Side-chain variants of a nanobody against a DUF5615 protein

The target is a DUF5615 domain-containing protein from the Bacteroidota/Chlorobiota group of bacteria, and the sequence used here may represent a single domain. The site combines helix, strand and loop residues, with hydrophobic side chains set among charged ones.

Target sequence: MRFLCDVHISYKLTKFLISKGFESLHVNEILGKSETKDSELCNFANQNNYVIISKDSDFRDSYFVNQTPKKLIKINLGNISNQALIKIFNDHIETIQKLDSKSNFLLEIDKDEINLIEL

Starting nanobody (VHH) sequence: ELQLVESGGGLVQAGGSLTVSCAASGSTISTYSMGWSRQAPGKERELVAEIFTNGSILYADTVKGRFTISRDNAKNTLYLQMNSLKPEDTAMYYCAAKPVDYDRPSLTEYWGQGTQVTVSG

Co-folded model of the target and the binder:
């Protein structure tokens, strides 16, 4: 499973996912990122089988309206520490990894639960 | 300071092959995410391929299966092998590199001057 961490996601989460054996990128590693549109990021993620991790409602809205990105983890937690977010990912890492077999999903992460949505 | 110089561009017939190279100096490329972007006249620059510091490779859909990016750390050189070339591959090809530091993120990118690839037919 491959992860693409959006601009507002801490590099510490990216490092954590790499430490767990996942191929993971932060959008700031992509050459020319300042000129890259959200639609281009979605196409990039879909074509290369990346799960986008984002706090941005624009990706969630696009998931429903445009059916892209195909694989999204939406963080619904506003003011959360990096350590607390990493703990949530660690606690749910096995559930997240089971999604590798799916062609499409939205996983919403909230304070006390995670919710899976499929189109 | 990292400096990048592309070479190997030229004129090639459709269906042909070409390798472009990017020689780096001033720093070792193993600590950089490196890639190729291209820009045709009147079009926006687009990422063609990128090889990350962990060895992960990413290709644009338009070149996947036809182009191969590789890195030779001993020669401090990045390569792009282009096969089954099409007229729409005609563009200026730029080598680029970005330092990767998750503790001290940077937007700095190093770019070469480009090498022209022209596909006729």
């Amino acid at each position: 499973m491959r992860f693409l961490c959006d601009v507002h996601i801490s590099y510490k989460l990216t490092k954590f996912l790499i430490s767990k054996g996942f191929e993971s990128l932060h959008v700031n590693e992509i050459l020319g990122k300042s000129e890259t549109k959200d639609s281009e990021l979605c196409n990039f993620a879909n074509q290369n089988n990346y799960v986008i991790i984002s706090k941005d409602s624009d990706f969630r809205d696009s998931y429903f309206v445009n059916q892209t990105p195909k694989k999204l983890i939406k963080i619904n937690l506003g003011n959360i520490s990096n350590q607390a977010l990493i703990k949530i990912f660690n606690d749910h890492i096995e559930t997240i990894q089971k999604l590798d077999s799916k062609s499409n999903f939205l996983l919403e992460i909230d304070k006390d639960e995670i919710n899976l949505i499929e189109l | 300071e990292l400096q990048l110089v592309e070479s190997g561009g030229g004129l090639v017939q459709a269906g042909g092959s070409l390798t472009v190279s990017c020689a780096a100096s001033g720093s070792t490329i193993s600590t950089y995410s490196m890639g190729w972007s291209r820009q045709a006249p009147g079009k926006e620059r687009e990422l063609v391929a990128e090889i990350f510091t962990n060895g992960s490779i990413l290709y644009a859909d338009t070149v996947k299966g036809r182009f191969t990016i590789s890195r030779d750390n001993a020669k401090n050189t990045l390569y792009l092998q282009m096969n089954s070339l099409k007229p729409e591959d005609t563009a200026m090809y730029y080598c680029a590199a970005k330092p990767v530091d998750y503790d001290r993120p940077s937007l700095t990118e190093y770019w070469g001057q480009g090498t022209q690839v022209t596909v006729s037919g």

Each chain is numbered sequentially, without an antibody numbering scheme. In the starting model, the nanobody's second complementarity-determining region (CDR2) lies against target residues including Leu25, Ile30, Leu31 and Phe44. Its CDR3 reaches from the target's Leu31 loop, past Glu29, to the helix bearing Tyr11 and Lys15.

All structures are computed, and every effect on binding is judged from these models rather than measured. Each variant mutates the incumbent, the best nanobody so far, and is compared with it.

1. Y102I replaces a CDR3 tyrosine that rests against target Tyr11, Thr14, Lys15, Ile18 and Glu29 and hydrogen-bonds to the last of these. The mutation is predicted to be harmful, so the starting design remains the incumbent. No reliable pose emerges, but isoleucine plausibly lacks the reach and polar tip needed to link the helix to Glu29.

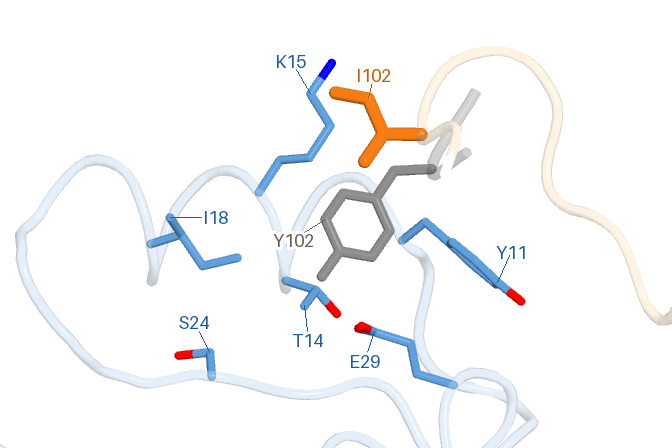
Y102I overlaid on the earlier pose, with the old side chain gray, the new one orange, and target Tyr11, Lys15, Ile18 and Glu29 among the blue residues. These views use one predicted model apiece and draw its polar contacts as dashes; only those that persist from model to model count as bonds in the text.

2. S33H enlarges a CDR1 serine that only grazes target Glu29 and Leu31. This is predicted to stabilize the complex, and the variant becomes the incumbent. His33 lies against Glu29 and hydrogen-bonds to it, suggesting that the ring carries a donor across a gap too wide for serine. The nanobody's CDR2 also gains contacts with target Glu23, Ile30 and Asn48, although its Lys98 stops packing against target Asn28.

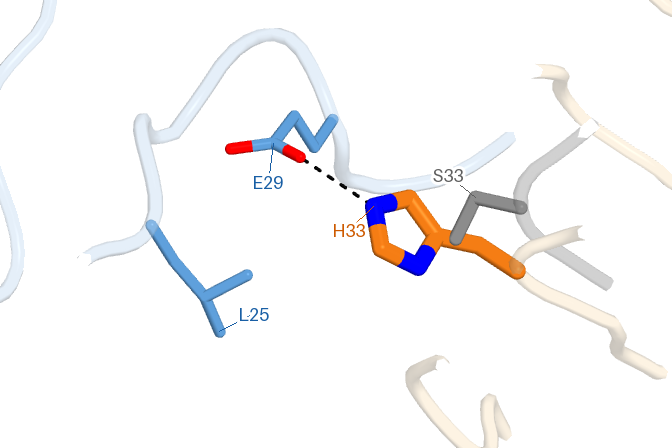
S33H beside target Leu25 and Glu29.

3. D103G removes the CDR3 carboxylate that forms a salt bridge with target Lys15. The change is predicted to destabilize the complex, and Asp103 stays. Glycine hardly reaches target Tyr11 or Lys15, while the neighboring nanobody Tyr102 loses contact with target Tyr11 and Thr14. The aspartate probably supplies charge attraction and also helps keep the loop in position.

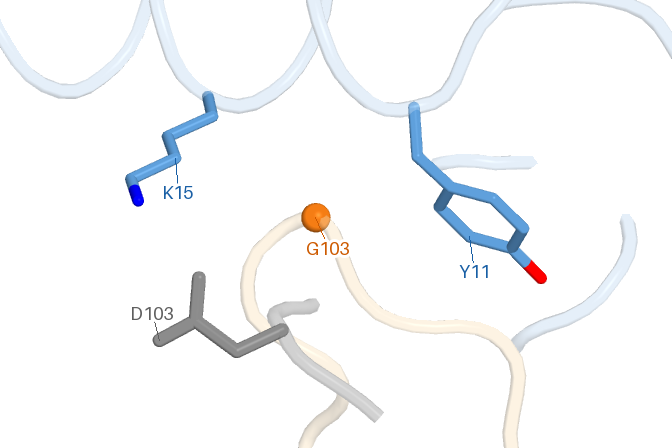
D103G near target Tyr11 and Lys15, with the old binder overlaid on the new pose.

4. V100Y puts a large aromatic ring in CDR3, where valine makes only glancing contact with target Glu29. It is predicted to be very harmful and is dropped. The variant cannot be placed on the target with confidence, so the cause is uncertain, though there may be too little room for the ring.

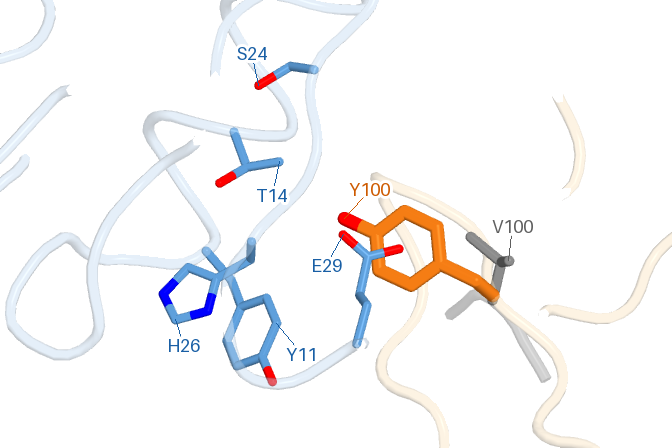
V100Y overlaid on the earlier pose, near target Tyr11, Thr14, His26 and Glu29.

5. Y102F removes only the hydroxyl of nanobody Tyr102, which in the incumbent lies along the target's Tyr11 helix and hydrogen-bonds to target Glu29 and the Ser24 backbone. The mutation is predicted to destabilize the complex greatly, and tyrosine is retained. There is no dependable pose to inspect. However, neither phenylalanine nor isoleucine can make side-chain hydrogen bonds, which suggests that hydrophobic contact alone is insufficient here.

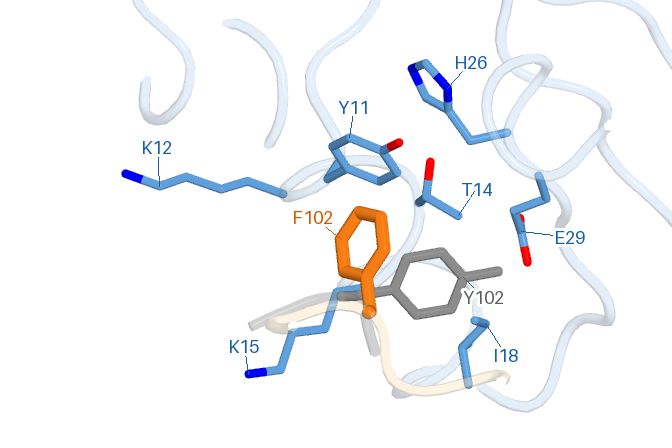
Y102F overlaid on the earlier pose, among target Tyr11, Thr14, Lys15, Ile18 and Glu29.

6. H33Y exchanges the CDR1 histidine, hydrogen-bonded to target Glu29, for a longer aromatic residue. The exchange is predicted to be strongly harmful, so His33 stays. Tyr33 contacts target Leu25 and Glu29 without making the hydrogen bond, and nanobody Asn54 loses its bond to target Glu23. Extra packing apparently cannot replace a well-placed donor.

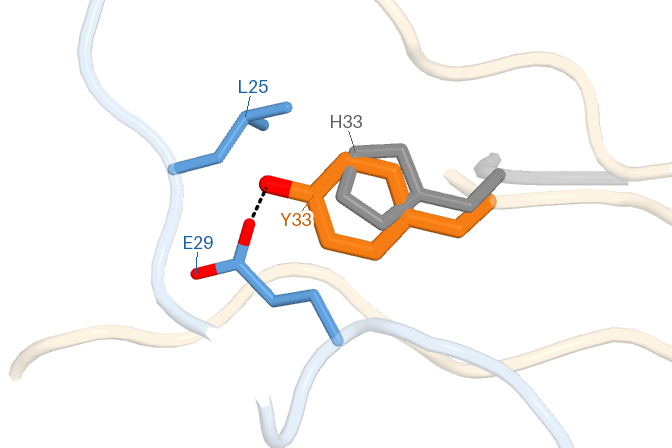
H33Y with target Leu25 and Glu29.

7. L58Y alters a CDR2 leucine seated against target Ile30 and Phe44. Tyrosine is predicted to be harmful and is not kept. It still meets Phe44 and adds a hydrogen bond to target Glu40, but it leaves Ile30. Bonds from nanobody Asn54 to target Glu23 and from nanobody Asp61 to target Ser39 also disappear. Leucine seems the better shape for this hydrophobic patch.

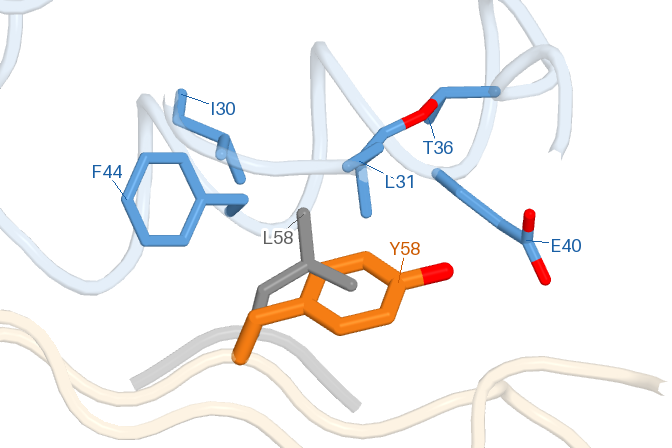
L58Y near target Ile30, Leu31, Glu40 and Phe44.

8. G35N adds an amide side chain to a CDR1 glycine that just brushes target Leu31. The addition is predicted to destabilize the complex severely, and the incumbent stands. The modelled pose is too uncertain to interpret. One possibility is that glycine leaves space for Leu31, which asparagine would crowd with a polar group.

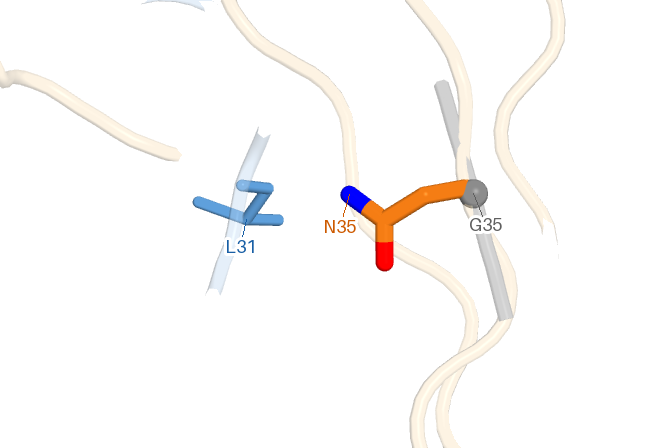
G35N beside target Leu31.

9. H33K substitutes a flexible, positively charged chain for the histidine that packs against and hydrogen-bonds to target Glu29. Although the charges are complementary, lysine is predicted to be very harmful and is rejected. No trustworthy pose is obtained. The result suggests that the shape and placement of the donor matter more here than positive charge.

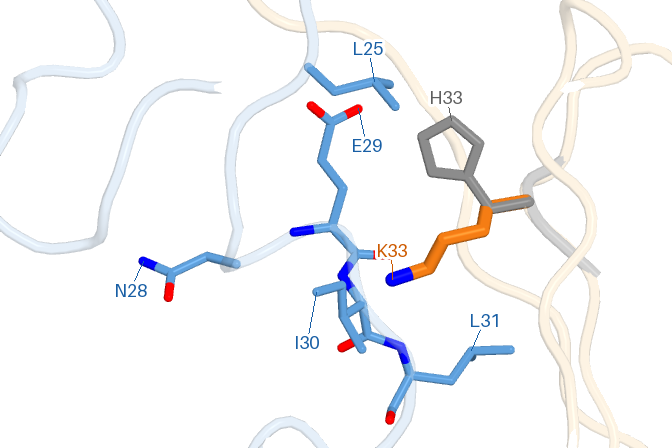
H33K overlaid on the earlier pose, near target Leu25, Glu29, Ile30 and Leu31.

10. S56N lengthens a CDR2 serine that nestles against target Phe44, Asn48 and Tyr50 and hydrogen-bonds to Tyr50. This is predicted to destabilize the complex greatly, so serine remains. Asn56 loses those contacts and merely skims target Glu23, while nanobody Tyr102 loses its bond to the target Ser24 backbone. The niche probably accommodates a small hydroxyl better than an amide.

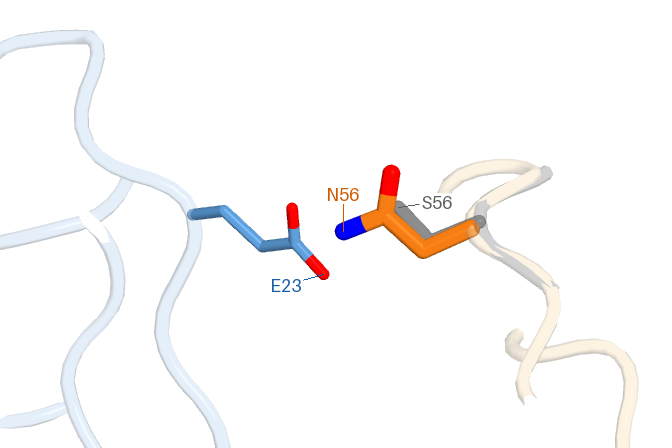
S56N near target Glu23, with the old binder overlaid on the new pose.

11. N54K places a positive charge in CDR2, where asparagine hydrogen-bonds to target Glu23 and Tyr50. The mutation is predicted to be harmful and is set aside. Lys54 touches Glu23 but forms neither a salt bridge nor the former hydrogen bonds, and nanobody Glu109 loses its bond to the target Gly32 backbone. The shorter amide appears better placed for these polar partners.

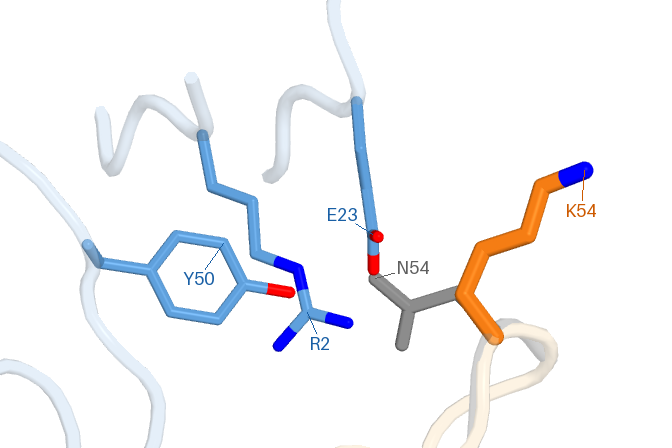
N54K with target Arg2, Glu23 and Tyr50.

12. F52W expands a CDR2 ring that lies against target Leu25, Glu29 and Phe44. The larger ring is predicted to destabilize the complex, and Phe52 stays. Tryptophan keeps these partners and adds target Ile30, but nanobody Leu58 loses Ile30 and nanobody Ser56 no longer packs against target Tyr50. The indole may gain its contact by displacing its neighbors.

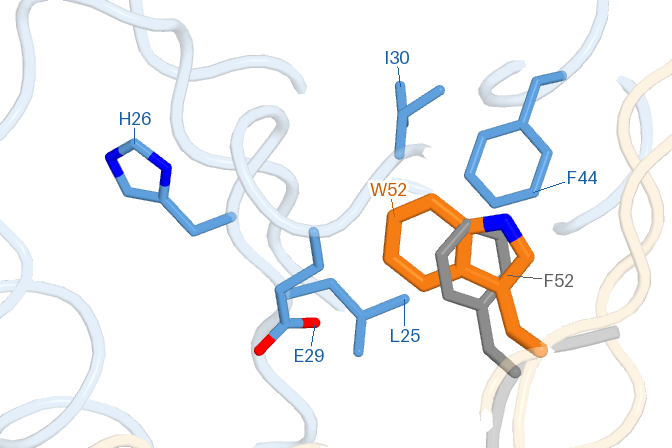
F52W among target Leu25, Glu29, Ile30 and Phe44.

13. H33L sets a nonpolar side chain in place of the histidine bonded to target Glu29. Leucine is predicted to be highly harmful, leaving the incumbent unchanged. It contacts target Glu29 and Leu31 but offers the carboxylate no donor. Together with the tyrosine result, this points to the hydrogen bond as histidine's likely advantage.

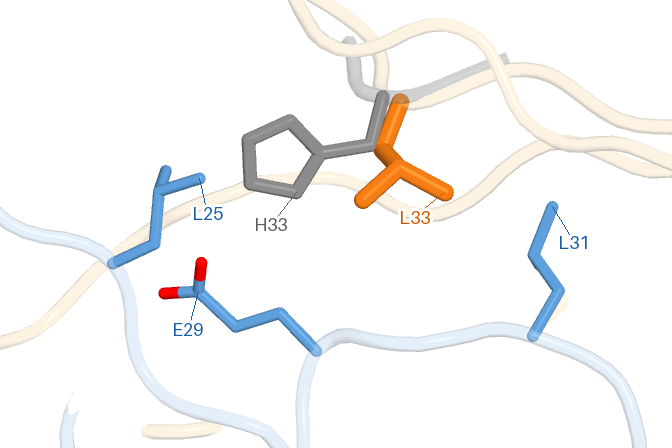
H33L beside target Leu25, Glu29 and Leu31.

14. L107D introduces a negative charge at a CDR3 position with no consistent target contact. The mutation is predicted to be helpful, and it joins His33 in a new incumbent. Asp107 forms a salt bridge with target Lys33. This added charge pair probably accounts for the gain, which comes even though nanobody Phe52 loses contact with target Glu29.

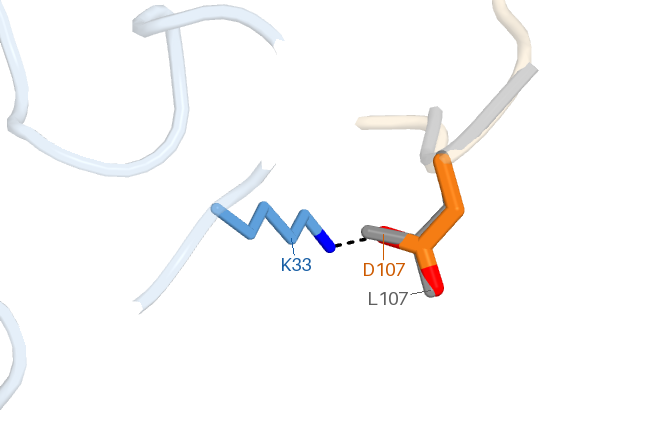
L107D with target Lys33.

15. P105F replaces a CDR3 proline resting on target Tyr11. Phenylalanine is predicted to destabilize the complex, so proline is kept. The new ring also meets Tyr11, but nanobody Tyr102 no longer does. The two nanobody rings may compete for the same surface, or the loop may need proline's rigidity.

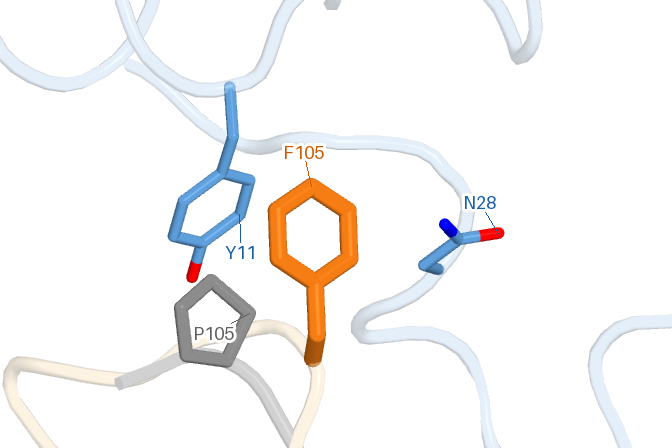
P105F near target Tyr11 and Asn28.

16. A96M extends a CDR3 alanine that touches target Leu31. The extension is predicted to be very harmful and is discarded. Despite its length, methionine makes no lasting contact with the target. As proposed for nanobody Gly35, a small residue may be needed here for Leu31 to settle against the nanobody.

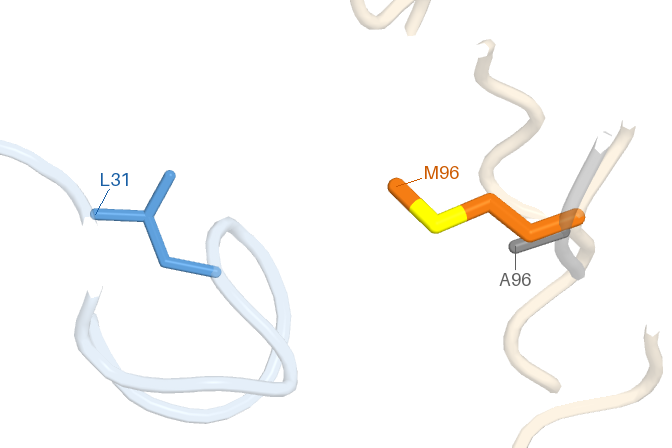
A96M beside target Leu31.

17. L58Y is now made in the incumbent carrying Asp107, where nanobody Leu58 still contacts target Ile30 and Phe44. Here it is predicted to destabilize the complex greatly, and leucine stays. The pose shifts, Tyr58 retains only Phe44, and nanobody Asp61 loses its hydrogen bonds to target Ser39 and Glu40. In both backgrounds tyrosine gives up Ile30 and disturbs Asp61, supporting the inference that it fits poorly.

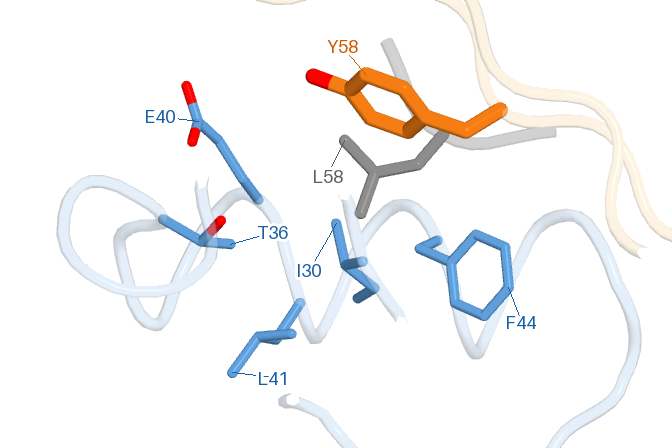
L58Y near target Ile30, Glu40, Leu41 and Phe44.

18. S56G strips away a CDR2 side chain that now hydrogen-bonds to target Arg2 and Tyr50 and sits against Phe44, Asn48 and Tyr50. Its removal is predicted to be strongly harmful, so Ser56 is retained. Glycine holds no steady contact, and nanobody Asn54 and Asp61 lose hydrogen bonds as well. With both a larger and a smaller residue disfavored, serine seems to supply a particular combination of size and polarity.

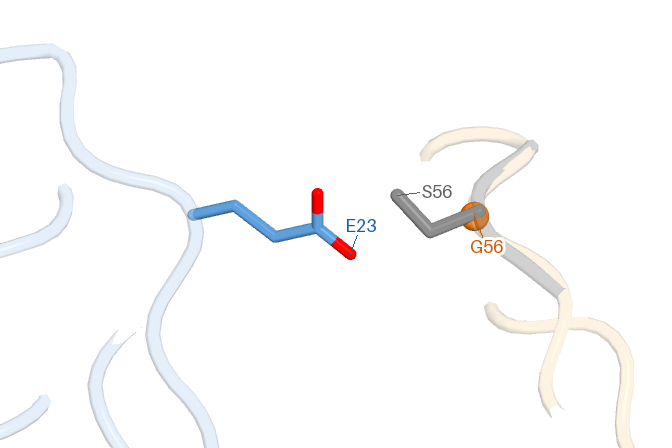
S56G near target Glu23, with the old binder overlaid on the new pose.

19. H33S restores the starting serine in place of the histidine bonded to target Glu29, with nanobody Asp107 now present. The reversal is predicted to destabilize the complex greatly, and His33 remains. Serine again scarcely reaches target Glu29 or Leu31. Nanobody Phe52 regains contact with Glu29 and nanobody Lys98 bonds to the target Asn28 backbone, but these apparently cannot compensate for the histidine.

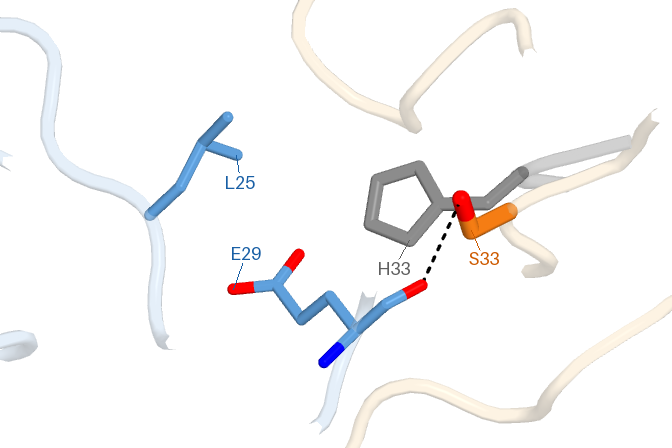
H33S with target Leu25 and Glu29.

The best design overall is S33H+L107D. Its modelled interface is confident, and the two mutations together are predicted to stabilize the complex greatly relative to the start.

Final nanobody sequence: ELQLVESGGGLVQAGGSLTVSCAASGSTISTYHMGWSRQAPGKERELVAEIFTNGSILYADTVKGRFTISRDNAKNTLYLQMNSLKPEDTAMYYCAAKPVDYDRPSDTEYWGQGTQVTVSG

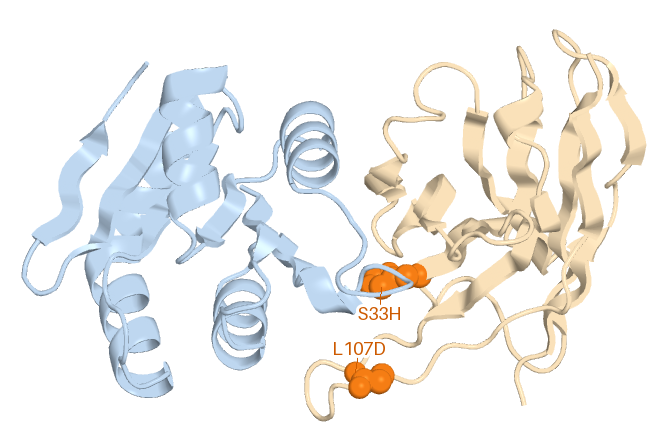
The final complex, with the target pale blue, the nanobody pale orange and the S33H+L107D side chains as orange spheres.

The predictions favor a binder that meets target Glu29 with well-placed hydrogen-bond donors: histidine at nanobody position 33 and tyrosine at 102, whose ring also covers the target's Tyr11 helix. They favor acidic side chains opposite the target's lysines, pairing nanobody Asp103 with Lys15 and nanobody Asp107 with Lys33. In CDR2, the moderately sized hydrophobic residues Phe52 and Leu58 suit the target patch of Leu25, Ile30 and Phe44, while the short polar residues Asn54 and Ser56 suit its rim around Tyr50.

The models disfavor added bulk at nanobody Gly35 and Ala96, beside target Leu31, and large rings in place of nanobody Phe52, Leu58, Val100 or Pro105. They also disfavor removing the hydroxyl at nanobody position 56 or 102, and placing lysine at 33 or 54, even with a target glutamate nearby. On this surface, the predicted preference is for side chains that reach their partners while leaving the surrounding hydrogen bonds intact.